# A nanobody on a helical face of UPF0102 protein LBMAG06_06950

What does a binder meet when it settles on this protein? The target is UPF0102 protein LBMAG06_06950, from Actinomycetota, and the surface covered here is mostly helix, with a strand and some loops at its edge. Greasy side chains form the middle of the patch, a tryptophan stands among them, and charged residues, most of them positive, are scattered around. So a binder has two jobs: cover the grease and answer the charges.

The target's sequence: MTAHERAVVRMARARWAEDLVASTYQRDGYEIIARNWHCREGELDIVAVLQEARVKTIVVVEVRARASNYFGSALESVTPAKQKKLRSAAKKFLAKQSINYSAVRFDVASVMGVKIEIVRDAF

The binder is a nanobody, a single antibody domain that reaches out with three loops, CDR1, CDR2 and CDR3. Its residues are counted straight along the chain, not by an antibody numbering scheme.

The starting nanobody: QVQLQESGGGLVQSGGSLRLSCAASRNISSFLYLGWYRQAPGNQRELVASIFVGDPPAYVDSVKGRFTISRDIAENTVYLQMNSLNPEDTAVYYCKGFLLIGGRFKNYWGKGTQVTVSS

A model of the two together, with the target as the first chain:
Amino acid sequence: MTAHERAVVRMARARWAEDLVASTYQRDGYEIIARNWHCREGELDIVAVLQEARVKTIVVVEVRARASNYFGSALESVTPAKQKKLRSAAKKFLAKQSINYSAVRFDVASVMGVKIEIVRDAF
Amino acid sequence: QVQLQESGGGLVQSGGSLRLSCAASRNISSFLYLGWYRQAPGNQRELVASIFVGDPPAYVDSVKGRFTISRDIAENTVYLQMNSLNPEDTAVYYCKGFLLIGGRFKNYWGKGTQVTVSS
């Protein structure tokens, strides 16, 4: 497999993992309000909303796609620098949406094969 | 133009087996991903089994050890061998393909085939 073909596979795996994670959150009662949102400060893979009674929580989900034979930790790949970029991008997103909300939560979803591991409120 | 067509569904007794087929109108080696999903009444469509290019087959826990996904490149067909079926496996089963066409990633779905497992 060529370097170009490997890059295409990596992009495909990322897109597929994102779709799978989005579907999982929808099954769990979240509404997806944005995907692949970009600004100068960074990018957001998935932005979801959970409404529990009068509490509206905005959930930013960082998706990490891995090959089925990967053994590393999902959380190890979200560095403090990446966390700062995600927080900044989320702030910009929410400022533009005029959404009333009670809380913001950052989750990390790791996809390996067909398995999803979610660390809620990861940072 | 990509088309996927499932076949092999039907009614089977608990403990029985079925083999689903998904025929593709394009060489299946050009797909980056081929997979099987299912949807029971009142539920969202969920992943069952998949093949990514370069990876071994992967399965959700509820079917691991009972289902086997495979492909036949010569026949342009993806299979799902389903053994030890139980009523919870009752659903419409869908084939999904994912590939790069004209610089864009595209998803294609089959029409689905009904699997009904009686107790």
């Amino acid at each position: 497999m060529t370097a170009h073909e490997r890059a295409v596979v990596r992009m495909a795996r990322a897109r597929w993992a994102e779709d799978l994670v989005a579907s999982t959150y929808q099954r769990d009662g979240y509404e997806i309000i944005a995907r692949n949102w970009h600004c100068r400060e960074g990018e957001l893979d998935i932005v979801a909303v959970l409404q529990e009674a009068r509490v509206k929580t905005i959930v930013v989900v960082e998706v990490r796609a891995r090959a089925s034979n990967y053994f590393g930790s999902a959380l190890e790949s979200v560095t403090p620098a990446k966390q700062k970029k995600l927080r900044s991008a989320a702030k910009k997103f929410l400022a533009k949406q005029s959404i009333n909300y009670s809380a913001v939560r950052f989750d990390v979803a790791s996809v390996m094969g067909v398995k999803i591991e979610i660390v809620r409120d990861a940072f | 133009q990509v088309q996927l067509q499932e076949s092999g569904g039907g009614l089977v007794q608990s403990g029985g087996s079925l083999r689903l087929s998904c025929a593709a109108s394009r060489n299946i080696s050009s797909f980056l991903y081929l997979g099987w999903y299912r949807q029971a009444p009142g539920n969202q469509r969920e992943l069952v089994a998949s093949i990514f290019v370069g990876d071994p087959p992967a399965y959700v826990d509820s079917v691991k050890g009972r289902f086997t996904i495979s492909r036949d490149i010569a026949e342009n067909t993806v299979y799902l061998q389903m053994n030890s079926l139980n009523p919870e496996d009752t659903a419409v089963y869908y084939c999904k393909g994912f590939l790069l066409i004209g610089g864009r990633f595209k998803n294609y779905w089959g029409k689905g085939t009904q699997v009904t497992v009686s107790s």

Where do the pieces sit? In the starting model, the binder's L32 and Y33 (CDR1) lie on the target's first helical stretch, near V8, A12 and W16. F52 and D55 (CDR2) meet R13, and F98 and F105 (CDR3) cover M11, A12 and R15. Framework residues L47, V60 and D61 reach V114 and K115. All the structures are modelled, and the binding effects described, plausible as they may be, are predictions and not measurements.

Each design below is compared with the baseline, meaning the best design so far.

## 1. L34F

Start with a residue that seems to do little. L34 sits in CDR1 but has no steady contact with the target. The change swaps one greasy side chain for a larger, aromatic one. How does the L34F design compare with the baseline in affinity?

It is predicted to match it closely, so the baseline stays as it is. F34 has no steady target contact either. With nothing touched before or after, a flat result is what one would expect.

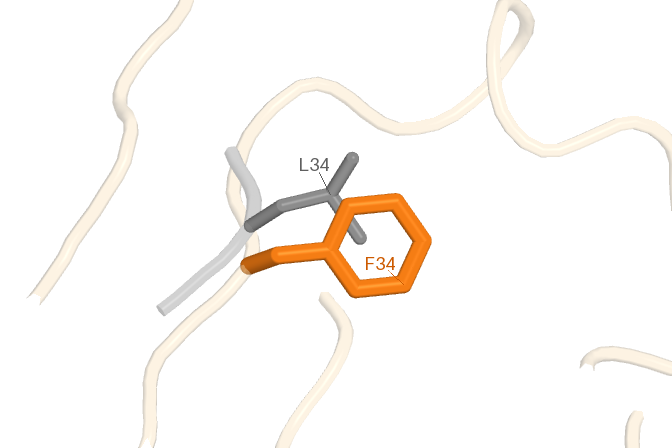
Close-up of L34F, with the old side chain in gray and the new one in orange; the target, drawn in blue elsewhere, has no residue close enough to show. Each close-up shows one of several predicted models, with close polar atoms joined by dashes; the text counts only contacts that most of the models share.

## 2. F105Y

Now move to CDR3, where F105 rests against the target's M11 and A12. The change adds a single hydroxyl to the ring. Keep it or toss it, binding-wise?

Toss it; binding is predicted to worsen, and F105 stays. The model does not place Y105 with any confidence, so its contacts can't be read. A likely reason is that the hydroxyl brings polarity to a spot where the ring lay on greasy neighbors.

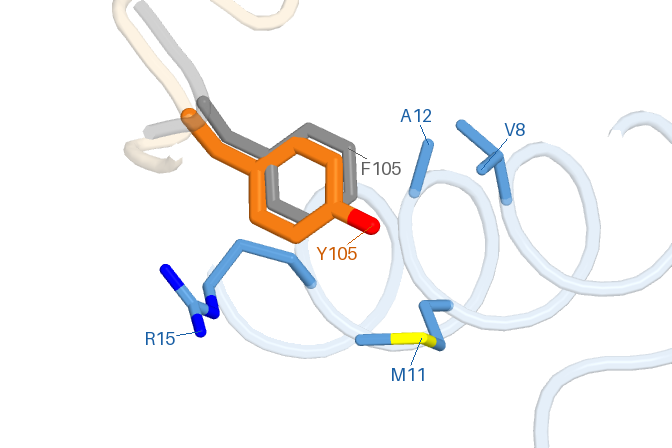
Close-up of F105Y beside the target's V8, M11, A12 and R15.

## 3. D55R + A58S + F98S

Three changes arrive at once. In CDR2, D55 forms a salt bridge with the target's R13, and A58 only grazes V114. In CDR3, F98 lies on A12 and R15. Which direction does the predicted affinity move?

Downward, and none of the three is carried forward. No reliable placement emerges for the new side chains, so the loss can't be divided among them. One plausible contributor is R55, which would set a positive charge near R13, where a negative one had been.

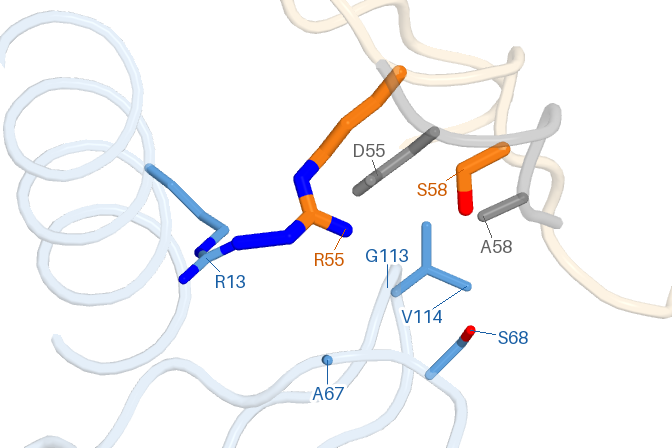
Close-up of D55R and A58S with the target's R13, A67, S68, G113 and V114.

## 4. L32F + A58D + F98R

Here is another trio. L32 in CDR1 sits against the target's V8 and A12, A58 still just brushes V114, and F98 covers A12 and R15. The changes bring in one aromatic ring and two charges. Good or bad for binding?

Bad, according to the prediction, and the baseline is unchanged. Again the variant's contacts are too uncertain to interpret. Charged side chains replacing a small A58 and a greasy F98 may be the trouble, but L32F came along with them, and this design can't say what it does by itself.

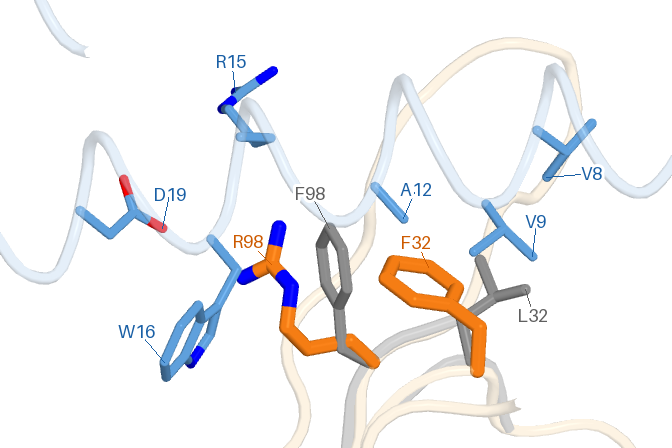
Close-up of L32F and F98R, laid onto the earlier design's pose, with the target's V8, V9, A12, R15, W16 and D19.

## 5. L34F + A58S

Two familiar changes now travel together. L34 has no steady contact with the target, and A58 has only a faint one with V114. How does this pair compare with the baseline?

It is predicted to outperform it, so both changes are carried forward into a new baseline. F34 still touches nothing. S58, however, now sits against the target's G113 and V114, and its side chain hydrogen-bonds to the backbone of V114. Since L34F alone made no predicted difference, the gain most likely comes from A58S, whose small polar group can make a bond that alanine cannot.

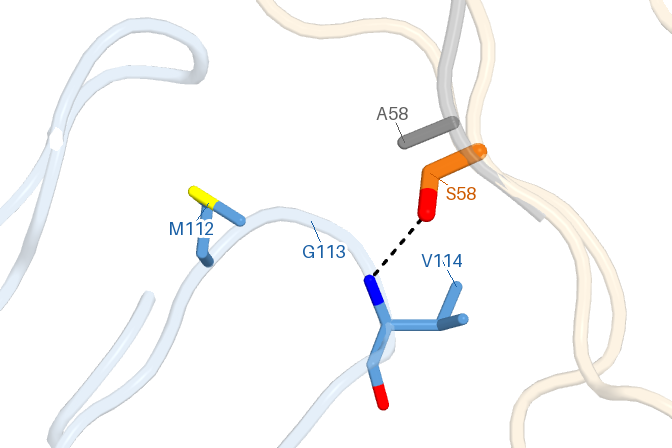
Close-up of A58S with the target's M112, G113 and V114.

## 6. F52A + D55E + F105H

What if several contact residues change together? F52 in CDR2 lies across the target's A12, R13 and W16. D55 pairs with R13, and F105 covers M11 and A12. The changes shrink one ring, lengthen one acid and make another ring more polar. Keep or toss?

Toss; binding is predicted to be far worse, and the baseline holds. The model gives no dependable view of the new contacts. Alanine is probably too small to cover what F52 covered, but the three changes can't be separated.

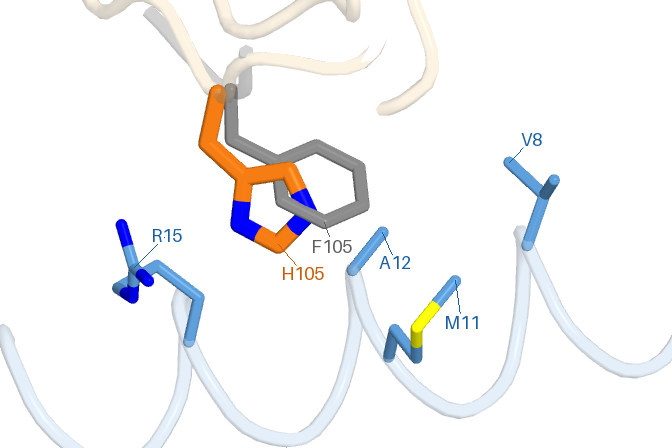
Close-up of F105H, laid onto the earlier design's pose, with the target's V8, M11, A12 and R15.

## 7. D55S

Take the acid alone, then. D55 holds a salt bridge with the target's R13. Serine is smaller and still polar, but it carries no charge. Which way does the predicted affinity go?

Downward, so D55 stays. S55 does keep a hydrogen bond to R13. Elsewhere the binder's K64 comes close to the target's K115, a pairing of like charges. The likely reason for the loss is that an uncharged partner answers R13's positive charge less well than an acid does.

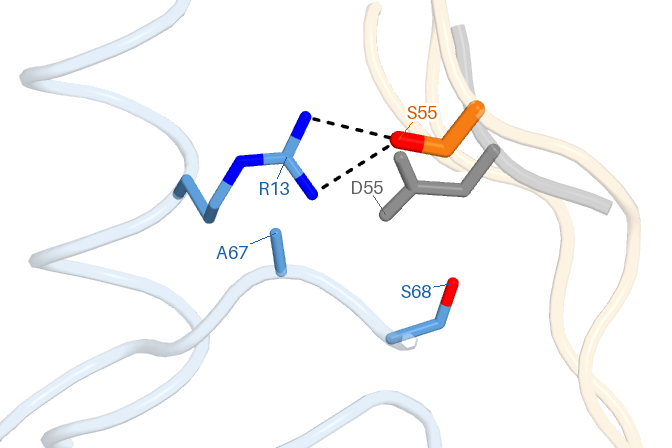
Close-up of D55S with the target's R13, A67 and S68.

## 8. F52Y + D55S

Now add a second change to the one just seen. F52 lies on the target's A12, R13 and W16, and D55 pairs with R13. Is the combination good or bad for binding?

Bad, and by a large predicted margin; neither change is kept. The new contacts can't be trusted in detail. But D55S alone was merely worse against this same baseline, so F52Y appears to add to the damage. Its extra hydroxyl may suit this largely greasy contact poorly.

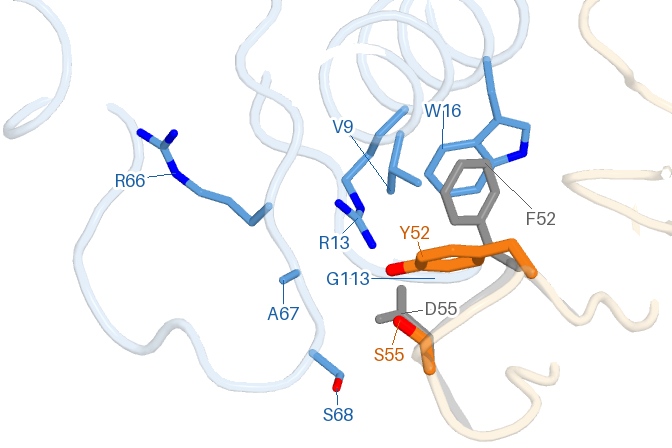
Close-up of F52Y and D55S, laid onto the earlier design's pose, with the target's V9, R13, W16, R66, A67, S68 and G113.

## 9. F105L

Return to F105, which lies on the target's M11 and A12. Tyrosine kept the ring and added polarity. Leucine does the opposite: it stays greasy and gives up the ring. How does this design compare with the baseline?

It is predicted to fall short, and F105 remains. L105 has no placement firm enough to describe. Leucine is smaller and lacks a flat aromatic face, so it probably covers less of the same patch.

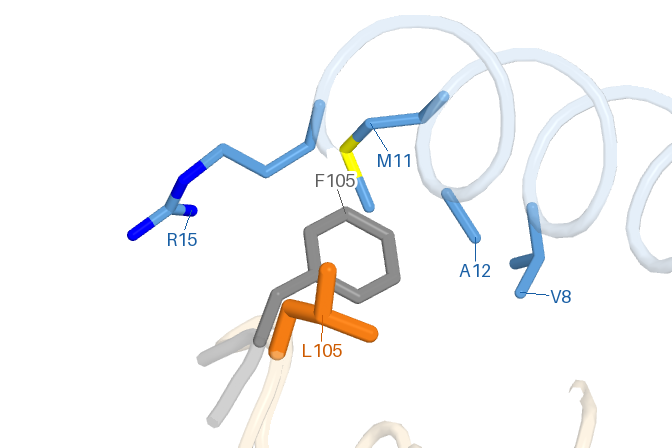
Close-up of F105L with the target's V8, M11, A12 and R15.

## 10. L32F

L32F appeared earlier in the company of two charged side chains. Here it stands alone. In the current baseline, L32 rests on the target's A12. Keep or toss?

Keep; binding is predicted to improve by a large step, and L32F joins the baseline. F32 now reaches V8, V9 and A12. The inference is simple: a larger, aromatic, nonpolar side chain covers more of a greasy patch. It also suggests that the earlier trio's loss came from its other changes.

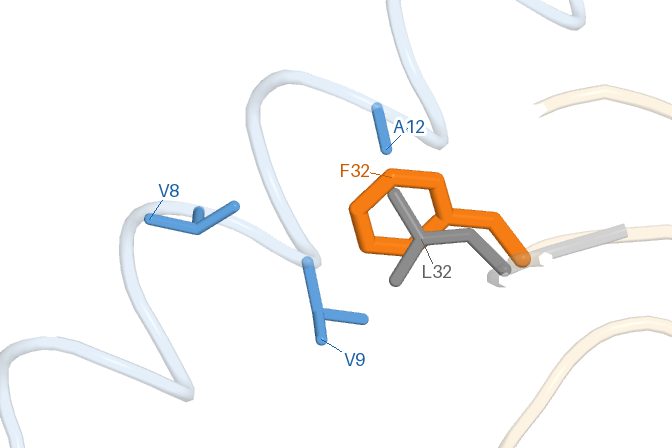
Close-up of L32F with the target's V8, V9 and A12.

## 11. S30E

S30 is in CDR1 and has no steady contact with the target. The change gives it a negative charge. Which direction does the predicted affinity move?

Nowhere; it stays about where it was, and the baseline keeps S30. E30 finds no steady contact either. The binder's Q44 does lose a hydrogen bond to the backbone of the target's R27, with no visible cost. A charge that meets nothing probably has little to offer.

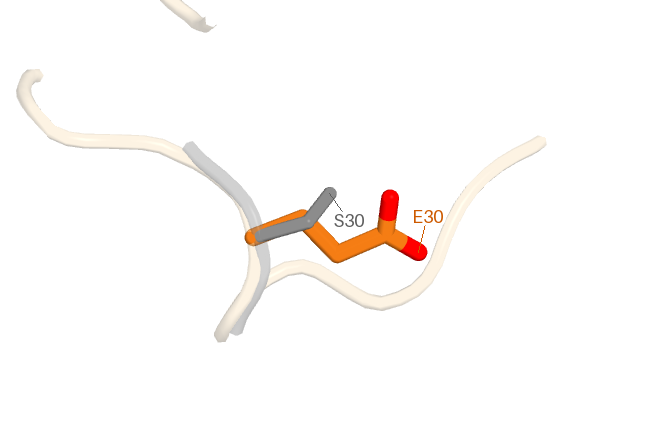
Close-up of S30E, with no target residue close enough to be drawn.

## 12. F32W + Y33F + Y59K

If phenylalanine fits at 32, what of something bigger? F32 covers the target's V8, V9 and A12. Beside it, Y33 lies on W16, while Y59 in CDR2 just reaches V114. All three change. Good or bad for binding?

Bad, with a large predicted loss, and none of them goes forward. The variant's contacts are not modelled reliably, so they don't explain the result. Tryptophan may be too bulky for the place F32 occupies, but two other changes share the blame.

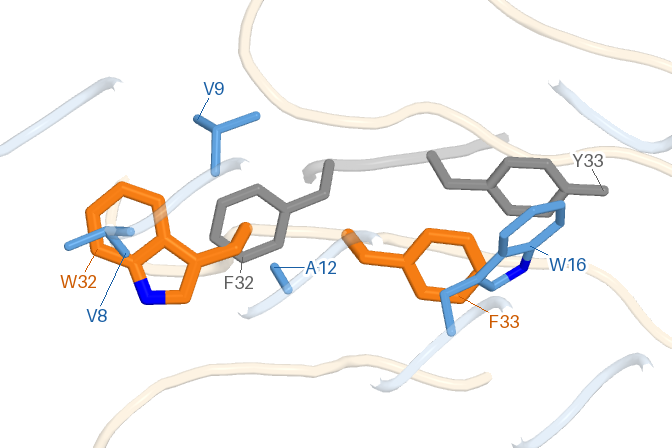
Close-up of F32W and Y33F with the target's V8, V9, A12 and W16.

## 13. F32M + F98L + N107R

This design replaces two rings with greasy side chains that have none. F32 covers V8, V9 and A12, and F98 covers A12, R15 and W16. The third residue, N107 in CDR3, hydrogen-bonds to the target's D19 and becomes arginine. How does it compare with the baseline?

It is predicted to fall far short, so all three residues revert. There is no trustworthy picture of the new contacts. Losing two aromatic faces from one greasy patch is a likely factor, though the part played by N107R is unknown.

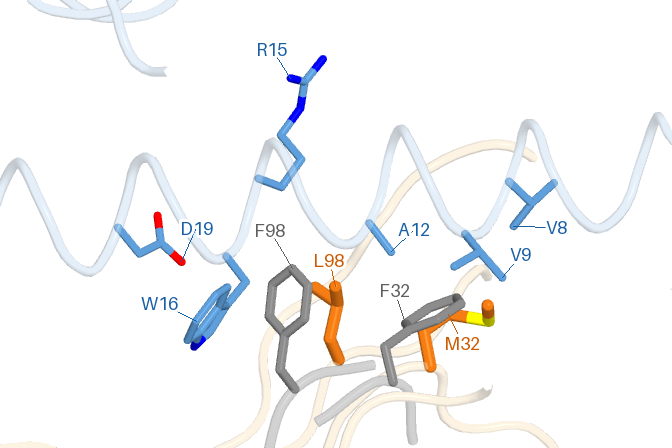
Close-up of F32M and F98L with the target's V8, V9, A12, R15, W16 and D19.

## 14. D55Y + S58D + N107D

D55 now does more than pair with R13: it also touches A67 and S68 and hydrogen-bonds to the backbone of S68. S58 bonds to the backbone of V114 and rests on G113 and V114. N107 bonds to D19. Keep or toss?

Toss; binding is predicted to be far worse. Yet the model shows plenty of contacts. Y55 hydrogen-bonds to R13 and to the backbone of R66, D58 keeps its bond to V114, D107 pairs with R15, and the binder's K96 pairs with D19. So a longer list of contacts is not enough. The missing negative charge opposite R13 may matter, as may D107 sitting close to D19, a like charge.

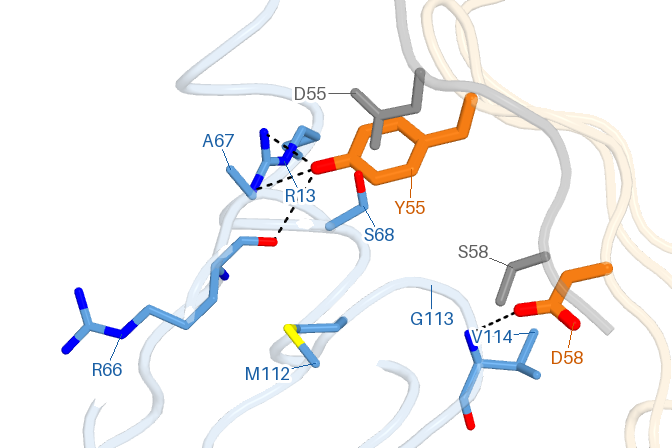
Close-up of D55Y and S58D with the target's R13, R66, A67, S68, M112, G113 and V114.

## 15. P56N + S58Q

Stay in CDR2. The backbone of P56 hydrogen-bonds to the target's S68, and its side chain touches N69. S58 holds G113 and V114, including the bond to V114's backbone. Which way does the predicted affinity go?

Sharply downward, and the baseline keeps P56 and S58. N56 makes only slight contact with S68. Q58 spreads over S68, G113 and V114 but no longer shows the hydrogen bond. Greater reach at 58 seems a poor trade for that bond, although P56N may be responsible for part of the loss.

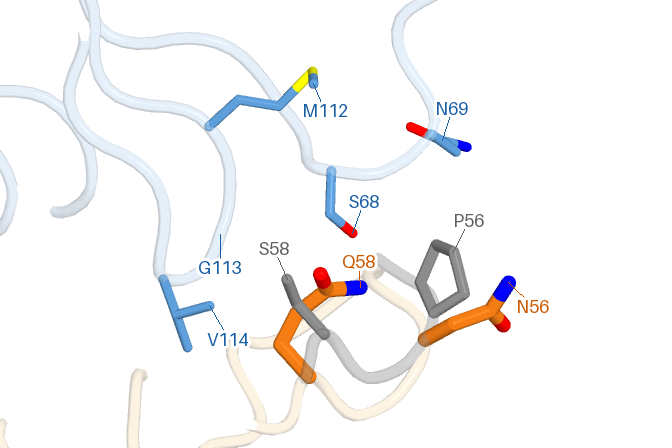
Close-up of P56N and S58Q with the target's S68, N69, M112, G113 and V114.

## 16. I28V + Y33A + L99I

Two quiet changes accompany a bold one. I28 in CDR1 and L99 in CDR3 have no steady target contact, while Y33 lies on W16 and is cut back to alanine. Good or bad for binding?

Good, by prediction, and all three changes enter the baseline. A33 still touches W16, the binder's K96 now rests there too, and L47 reaches L20. The hydrogen bond from Q44 to R27's backbone disappears. Perhaps the smaller A33 leaves room for K96 beside W16, but the changes came together and the credit can't be assigned.

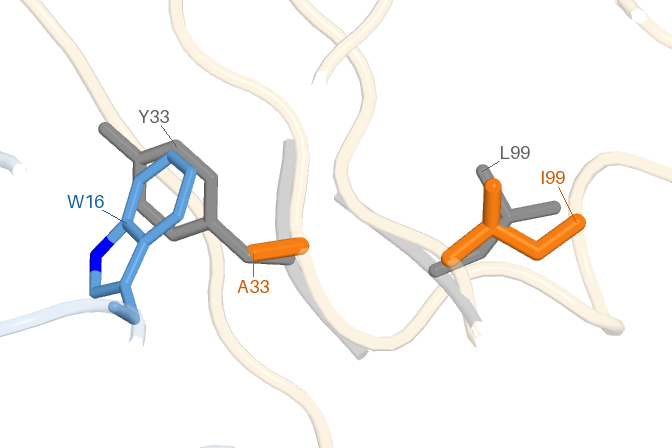
Close-up of Y33A and L99I with the target's W16.

## 17. S58W + F105D

One small residue becomes very large, and one greasy residue becomes charged. S58 sits on G113 and V114 with its bond to V114's backbone, and F105 covers M11, A12 and R15. How does this design compare with the baseline?

It is predicted to fall far short, and neither change is kept. No dependable contacts can be described. An acid in place of F105 likely suits the greasy M11 and A12 badly, though the shares of the two changes remain unknown.

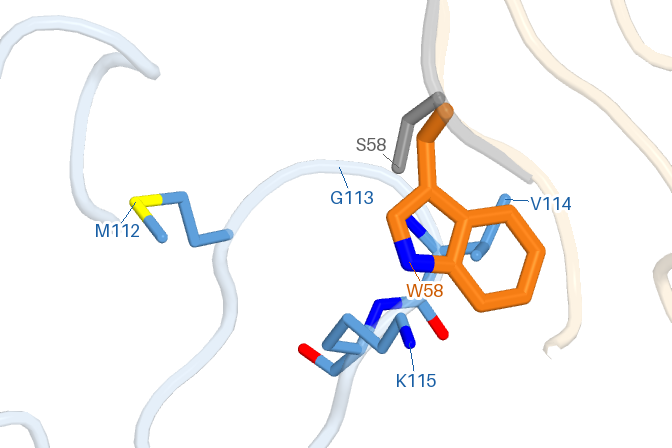
Close-up of S58W, laid onto the earlier design's pose, with the target's M112, G113, V114 and K115.

## 18. D55K

Finally for D55, reverse the charge and change nothing else. D55 pairs with the target's R13 and rests on S68. Keep or toss?

Toss; binding is predicted to worsen, and D55 stays. K55 now sits near R13 with the same charge, which probably repels. P56 also loses its contact with S68. The hydrogen bond from Q44 to R27's backbone returns, but evidently does not make up for this.

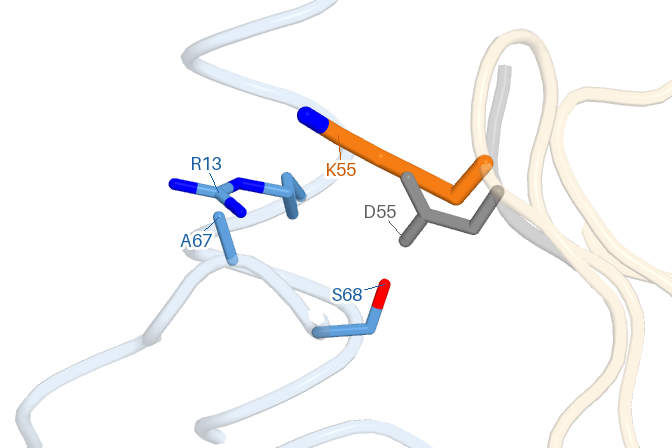
Close-up of D55K with the target's R13, A67 and S68.

## What this surface wants

The best design overall is the one that took on I28V, Y33A and L99I, on top of L34F, A58S and L32F. It is predicted to bind far better than the starting nanobody.

Its sequence: QVQLQESGGGLVQSGGSLRLSCAASRNVSSFFAFGWYRQAPGNQRELVASIFVGDPPSYVDSVKGRFTISRDIAENTVYLQMNSLNPEDTAVYYCKGFILIGGRFKNYWGKGTQVTVSS

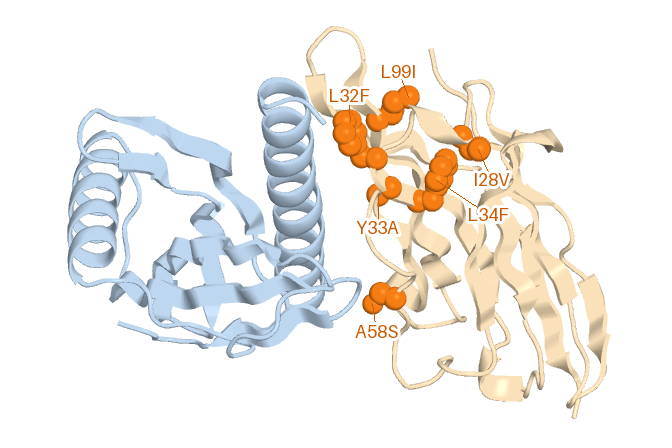
The whole final complex, with the target in pale blue, the binder in pale orange, and the side chains that differ from the start as orange spheres.

What, then, do the predictions favor? First, nonpolar aromatic rings over the greasy helical patch. Phenylalanine at 32 has the clearest support, since L32F alone brings a large predicted gain. At 105, both tyrosine and leucine fall short alone, so the position seems to need a ring without added polarity. F52 looks similar, with tyrosine appearing to add harm. F98 probably belongs in this group, but it was only ever changed in company.

Second, an acid at 55 to face R13. Serine and lysine each lose ground alone, so both a missing and a reversed charge look costly. Glutamate was tried only among other changes and remains an open question.

Third, something small at 58 that can hydrogen-bond to V114's backbone. Serine appears better than alanine, while the larger or charged replacements all sit in designs that lose, never alone. P56 beside it and N107 opposite D19 are worth keeping, with the same doubt.

Position 33 is more forgiving: alanine can serve against W16, at least alongside I28V and L99I. Changes at 30 and 34, which touch nothing, make no predicted difference by themselves. The framework contacts of L47, V60 and D61 were never varied, so their value rests on the model alone, and K64 near K115 is an untested weak point.

What should a designer avoid? The predictions speak against polar or charged groups over M11 and A12, against positive charge near R13, and against counting contacts as if all were equal. The Q44 bond to R27 comes and goes without tracking the outcome, while a single ring at 32 goes with a large predicted gain.